Q: The target is cytochrome c biogenesis protein CcdA, with this sequence: MKTYIQISTTTETKEQAQKIAQFLVEKKLAACVQINGPIESTYRWKGKVETSNEWLCLIKTREDLFDIVEAAIKKMHSYETPEIIAVQIIKGSKEYLNWLDAETDNL

The starting binder is a nanobody, with this sequence: QLQLVESGGGLVQAGGSLRLSCTASGSVRAMGWFRQGPGKEREFVAYIFVDDDDGYYADSVKGRFTISRDNAKNTLYLQMNSLKSEDTAVYYCAAYADDGSNRLVWGKGTRVTVSS

Structure prediction before any mutation:
């Protein structure tokens, strides 16, 4: 049974998000990467509450590719501890999910 | 059809090193190593694209294992240093053929046993 996921990660600049998106799609590690931004993020870092503008990557791929995608993001990311989380795609249109399969490497 | 020939597995003491090799019989666009420990699911170890010098690693092996390719010999390597008992597994070479397919081809595997 194939499981599809959306992985999210955030970057400091749009250019970094674009590099991640280009790499993942070109290498067939993701079918699609949507970049949304700027977004405003509020978080605690080293004892201080900080607010910053970031760029959100929404990565459409298969669950069995998560580990390879994570390794790729960590290698390209400027943050020491980047956000890399996945949510399950419970349902999708048949045509879209077939396309997602065709555009990713199959394990 | 693409075939993968693995070598280099064996018995090694904890803290030791071992080098695995995998030769592909045809054109490939990406290769990697996966492993399956006793009673566990097969897990990602390391991955490399043929057109890229950089390797991509699972957190559990990062800093200890190095993946590399000799493009002229069409051969994938995994240098494993600072081995731990947790690294005991059958190690599988895997490759994507450079023929437009999205199908992964697997080697037969080579056993690595790390004794304490």

How does it sit on the target?

A: It covers a site made of helices and loops. Binder F44, Y47, F49 and Y56 lie against a patch that includes target F23, L29, I68 and A71, while binder F34, Y96, N102 and L104 meet the target's tail, from A102 to L107. Binder R29, D51 and D59 form salt bridges with target D105, K27 and K74, respectively. Numbering is sequential along each chain and follows no antibody scheme. Every structure and binding effect here is computed, not measured.

Q: Binder F49 rests against target F23, K27 and L29. What is the expected binding outcome of F to S at position 49?

A: Probably diminished binding. The mutant has no reliable predicted pose, but serine is presumably too small and polar to cover that greasy patch.

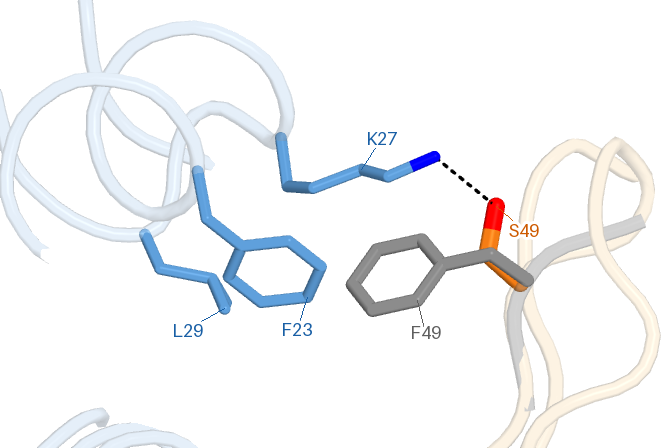
F to S at position 49 is shown with the old side chain gray, the new one orange, and target F23, K27 and L29 blue. Dashes in these pictures mark polar contacts in a single prediction; the description keeps to bonds found in a majority of the models.

Q: Binder D54 leans on target K75, while binder Y96 contacts target D105 and N106 and hydrogen-bonds to the latter's backbone. Is D to E at position 54, with Y to L at position 96, an upgrade?

A: No, a predicted downgrade. The new contacts are uncertain, and this pair alone cannot show which change is responsible.

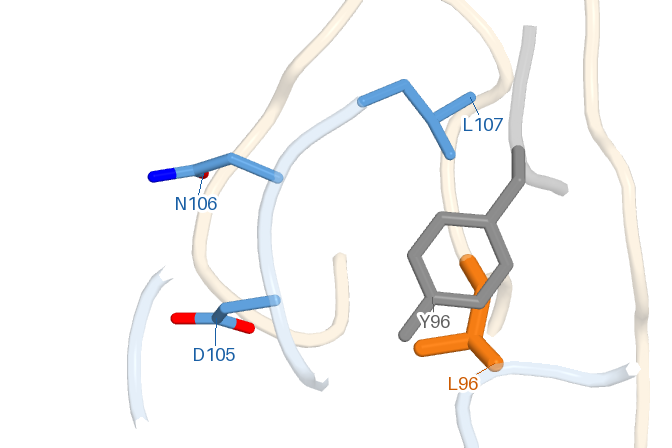
Y to L at position 96 appears beside target D105, N106 and L107.

Q: Take Y to L at position 96 alone, replacing that tyrosine against target D105 and N106. Does it retain, exceed or fall short of the running best's binding?

A: It is predicted to fall short, so this change is enough to hurt. No dependable pose emerges, though leucine may be a poor substitute for the ring and hydroxyl in these surroundings.

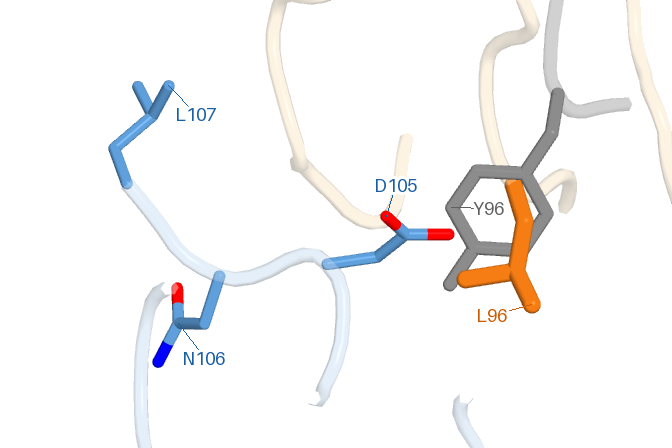
Target D105, N106 and L107 are drawn around Y to L at position 96.

Q: Binder N102 hydrogen-bonds to target K28 and the backbone of target A102. What's N to P at position 102 likely to do to binding?

A: Likely diminish it. The mutant cannot be placed with confidence. Proline has no polar side chain or backbone NH and restricts loop shape, any of which could matter here.

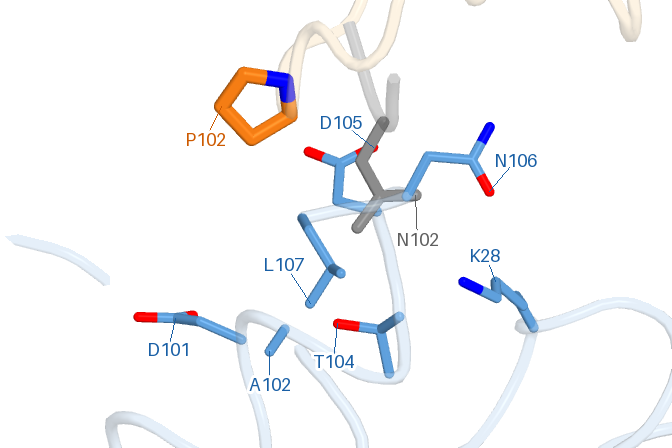
N to P at position 102 is shown near target K28, A102 and N106.

Q: Binder Y56 nestles among target F23, A71, A72 and K75. True or false: Y to W at position 56 strengthens binding.

A: False; predicted binding gets weaker. There is no trustworthy pose to inspect, but the larger ring system may fit poorly against these helices.

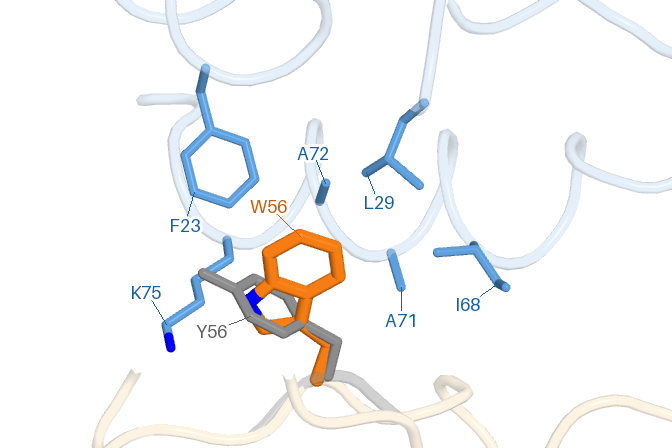
Y to W at position 56 appears among target F23, A71, A72 and K75.

Q: What is the expected outcome of D to E at position 54 alone, where the aspartate lies against target K75?

A: Probably unchanged binding, so the starting design remains the running best. Glutamate keeps the contact and adds a salt bridge to target K75. Competition from water and the cost of ordering a longer side chain may cancel the benefit.

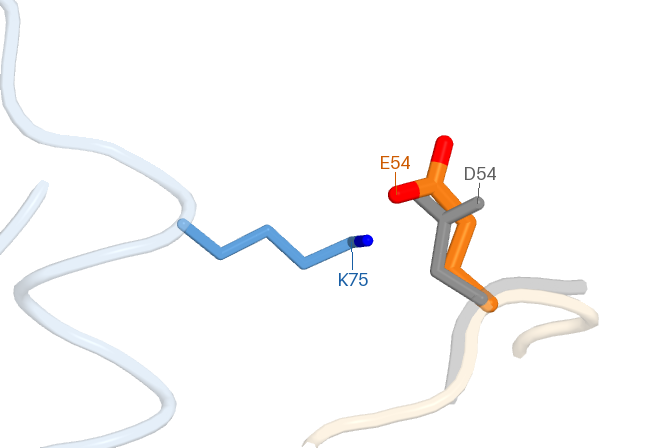
D to E at position 54 is drawn beside target K75.

Q: Binder F49 covers target F23, K27 and L29, and binder N102 bonds to target K28 and A102. Is F to D at position 49, with N to Q at position 102, an upgrade?

A: No, a large predicted downgrade, with no settled pose. A charge on the hydrophobic patch is a plausible cause, and glutamine may overshoot the hydrogen bonds, but their effects cannot be separated.

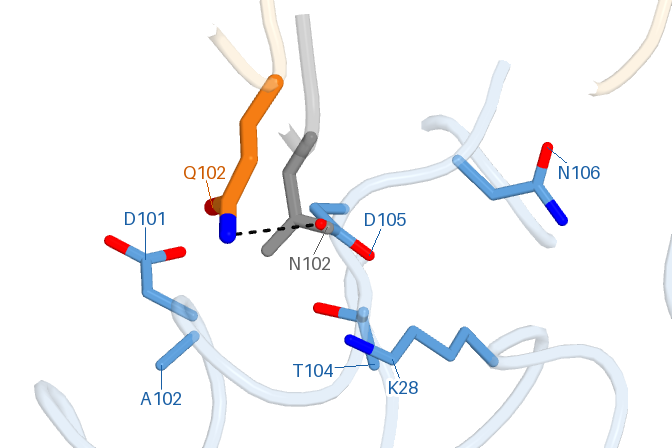
N to Q at position 102 is shown with target K28, A102 and neighboring tail residues.

Q: Binder D52 only grazes target F23, as binder G55 does target K75. With D to Y at position 52 and G to Y at position 55, does binding match, exceed or fall short of the running best?

A: It falls far short in the prediction, and the pose is uncertain. Two bulky rings could crowd the interface, or the loop may need glycine's flexibility.

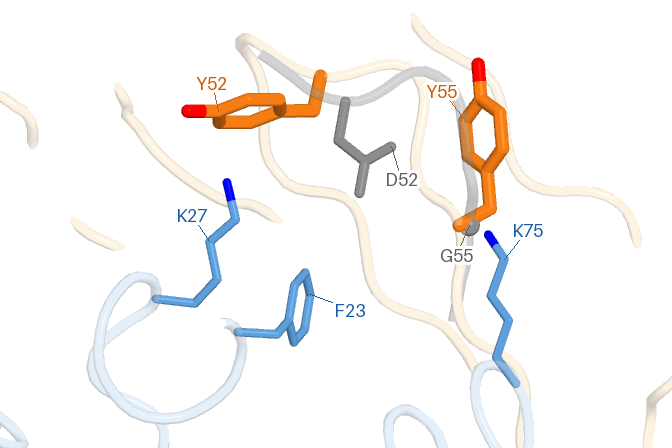
D to Y at position 52 and G to Y at position 55 appear with target F23, K27 and K75.

Q: Binder Y47 sits against target I68. What's Y to E at position 47 likely to do to binding?

A: Likely nothing, and the change is not kept. Glutamate scarcely reaches target I68, binder Y96 stops leaning on target N106, and binder N102 loses its hydrogen bond to target K28. The contacts do not explain why these losses cost so little.

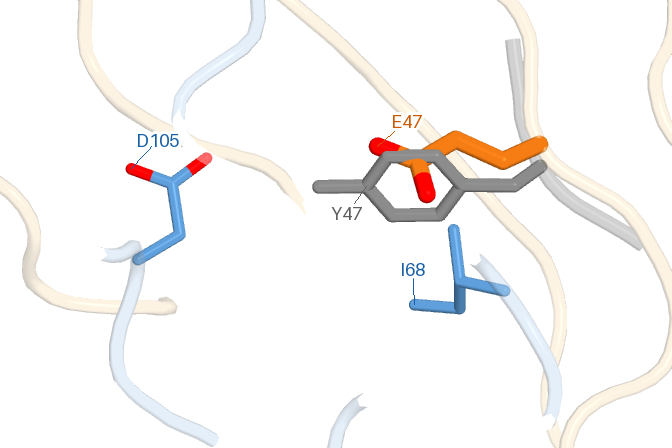
Y to E at position 47 is drawn with target I68 and D105.

Q: Binder L104 touches target L107. True or false: L to H at position 104 strengthens binding.

A: True, predicted binding improves, and this mutant becomes the running best. Histidine still touches target L107, rests against and hydrogen-bonds to target D105, and pairs backbone to backbone with target N106. Binder Y96 trades its hold on target N106 for contact with target K28, and binder R29 loses its salt bridge. A ring that can also hydrogen-bond seems to suit this partly polar tail better than leucine.

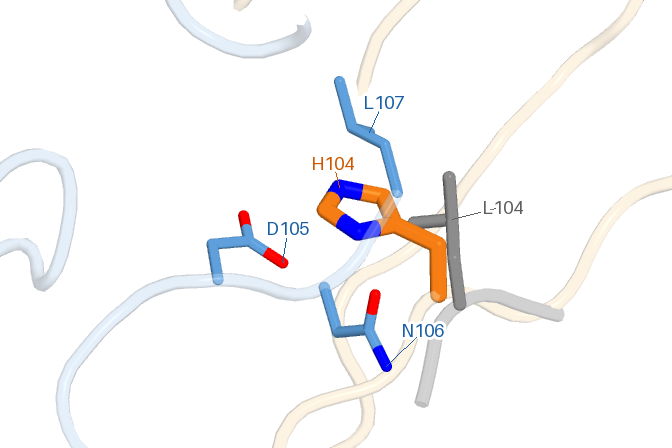
L to H at position 104 is shown against target D105, N106 and L107.

Q: With binder H104 in place, Y56 still meets target F23, A71, A72 and K75. What outcome is expected from Y to W at position 56 now?

A: Probably greatly diminished binding, again without a reliable pose. Altering the grip on the tail apparently does nothing to accommodate tryptophan at the helices.

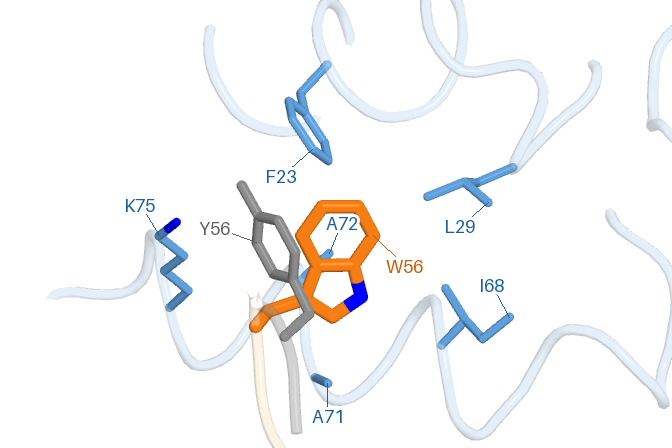
Target F23, A71, A72 and K75 surround Y to W at position 56.

Q: Binder R29 now just brushes target K28. Is R to S at position 29 an upgrade?

A: No, more of a predicted sidegrade, so arginine stays. Serine makes no lasting contact with the target, but with the salt bridge already absent there is probably little to lose.

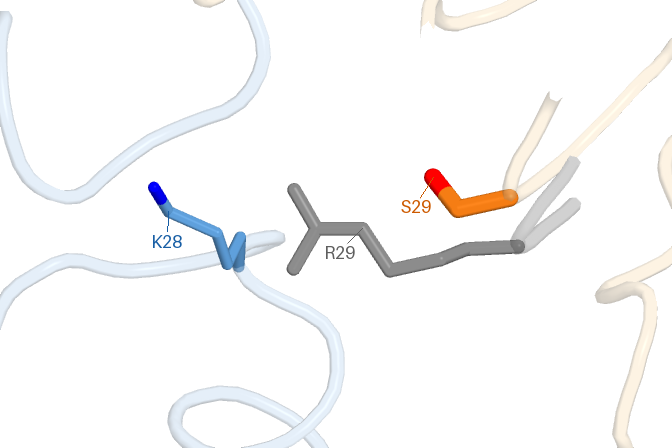
R to S at position 29 appears near target K28.

Q: Binder D54 contacts target K75, and binder R103 hardly reaches target N106. With D to S at position 54 and R to D at position 103, does the mutant retain, exceed or fall short of the running best's binding?

A: It is predicted to exceed it, and both changes carry forward. Binder S54 stays against target K75, while binder D103 hydrogen-bonds to target N106. Binder R29 regains its salt bridge to target D105, though near the like charge of target K28, and binder Y96 shifts from that lysine back to target N106. Binder Y47 and H104 each lose a hydrogen bond to target D105. The new arrangement along the tail may explain the gain, but neither change can be credited alone.

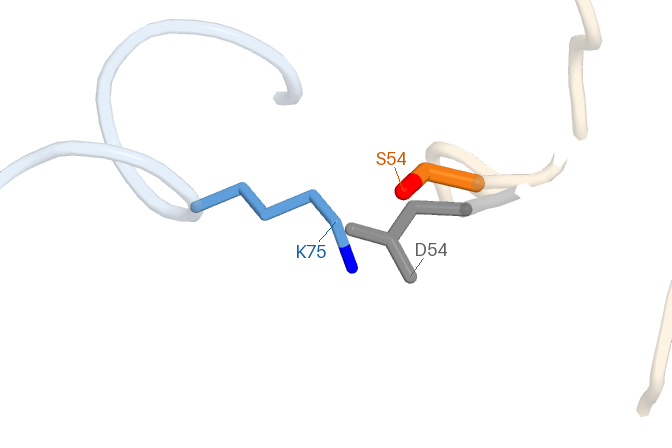
D to S at position 54 is shown next to target K75.

Q: In this new running best, binder Y56 again lies on target F23, A71, A72 and K75. What's Y to W at position 56 likely to do here?

A: Likely diminish binding sharply. Tryptophan touches the same target residues, but binder S54 loses contact with target K75. The extra bulk may disturb the local fit, since having the same neighbors need not mean fitting them equally well.

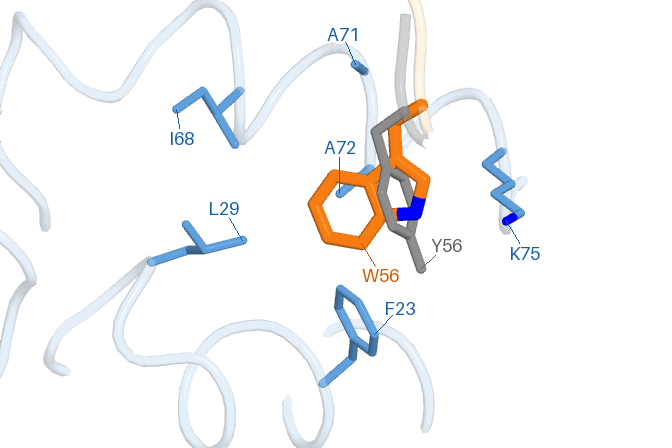
Y to W at position 56 is drawn against target F23, A71, A72 and K75.

Q: Binder R29 pairs with target D105 near target K28, and binder S54 touches target K75. True or false: R to N at position 29, with S to I at position 54, strengthens binding.

A: False; computed binding gets weaker. Isoleucine keeps the contact with target K75, but asparagine finds no stable partner. Binder Y47 and H104 recover hydrogen bonds to target D105, with the histidine also resting against it, while binder Y96 leaves target N106. Losing the salt bridge may outweigh those gains, although isoleucine could share the blame.

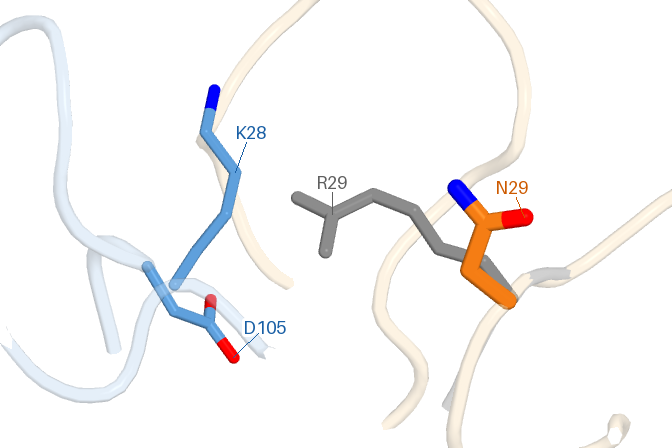
R to N at position 29 appears with target K28 and D105.

Q: What is the expected outcome of R to Y at position 29 alone, replacing the arginine that bridges to target D105 beside target K28?

A: Probably much weaker binding, with an uncertain pose. Tyrosine cannot form the salt bridge, and its rigid ring may be hard to accommodate. The tolerated serine, by comparison, is small and replaces an arginine that has no bridge.

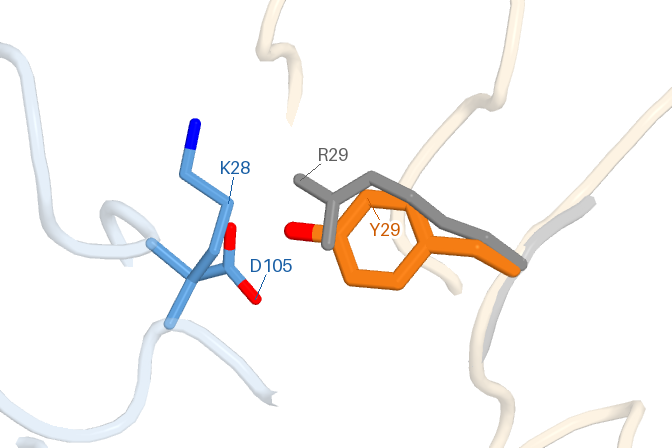
R to Y at position 29 is laid onto the earlier design's pose, beside target K28 and D105.

Q: Is Y to G at position 56 an upgrade, given the tyrosine's contacts with target F23, A71, A72 and K75?

A: No, a steep predicted downgrade. Glycine only skims target A71, and binder S54 loses target K75. Binder D52 gains a salt bridge with target K27 and binder R29 is no longer close to target K28, but neither seems to make up for the surface left uncovered.

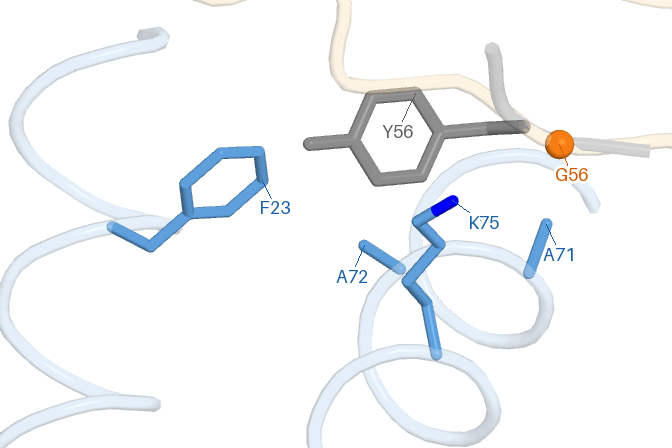
Y to G at position 56 is shown with target F23, A71, A72 and K75.

Q: Binder Y96 currently lies against target D105 and N106. Does Y to V at position 96 retain, exceed or fall short of the running best's binding?

A: It exceeds it in the prediction and becomes the running best. Valine makes only glancing contact with target D105, but binder H104 now settles against target N106 and gains a hydrogen bond to its backbone. A compact neighbor may give the histidine room. The weaker leucine mutants lack that histidine, so either context or side-chain shape could explain the difference.

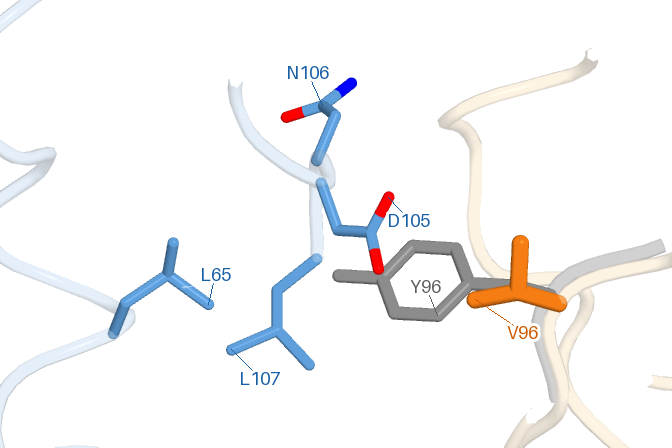
Y to V at position 96 appears with target L65, D105, N106 and L107.

Q: Which design comes out best overall?

A: The one combining D to S at position 54, Y to V at position 96, R to D at position 103 and L to H at position 104. Its predicted binding is far better than the start's, and its interface is modelled with confidence. Its sequence is: QLQLVESGGGLVQAGGSLRLSCTASGSVRAMGWFRQGPGKEREFVAYIFVDDDSGYYADSVKGRFTISRDNAKNTLYLQMNSLKSEDTAVYYCAAVADDGSNDHVWGKGTRVTVSS

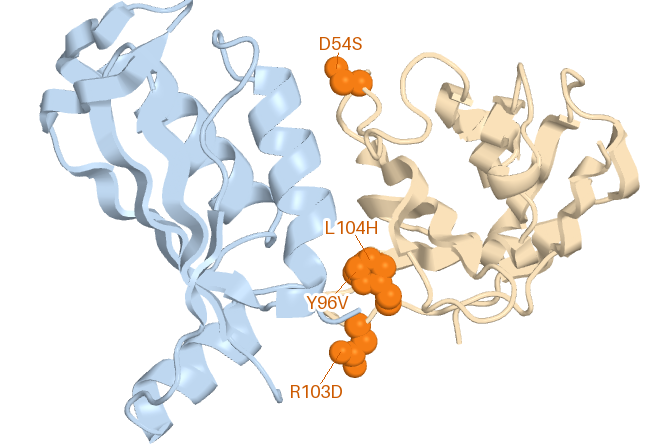
The whole final complex has the target in pale blue, the binder in pale orange, and side chains that differ from the start as orange spheres.

Q: What does this target want from a binder?

A: The predictions favor well-fitted aromatic rings around target F23: phenylalanine at binder position 49 and tyrosine at 56. Binder F44 and Y47 cover target I68, although position 47 tolerates glutamate. Salt bridges from binder R29, D51 and D59 reach target D105, K27 and K74.

Along the target's tail, they favor hydrogen bonding. Binder N102, D103 and H104 all engage target N106, with a compact valine at binder position 96 alongside, while binder F34, H104 and W106 surround target L107.

They disfavor serine at binder position 49, tryptophan or glycine at 56, proline at 102, tyrosine at 29, paired tyrosines at 52 and 55, and leucine at 96 in the starting context. An extra salt bridge does not by itself improve predicted binding, so each side chain is best judged together with its neighbors.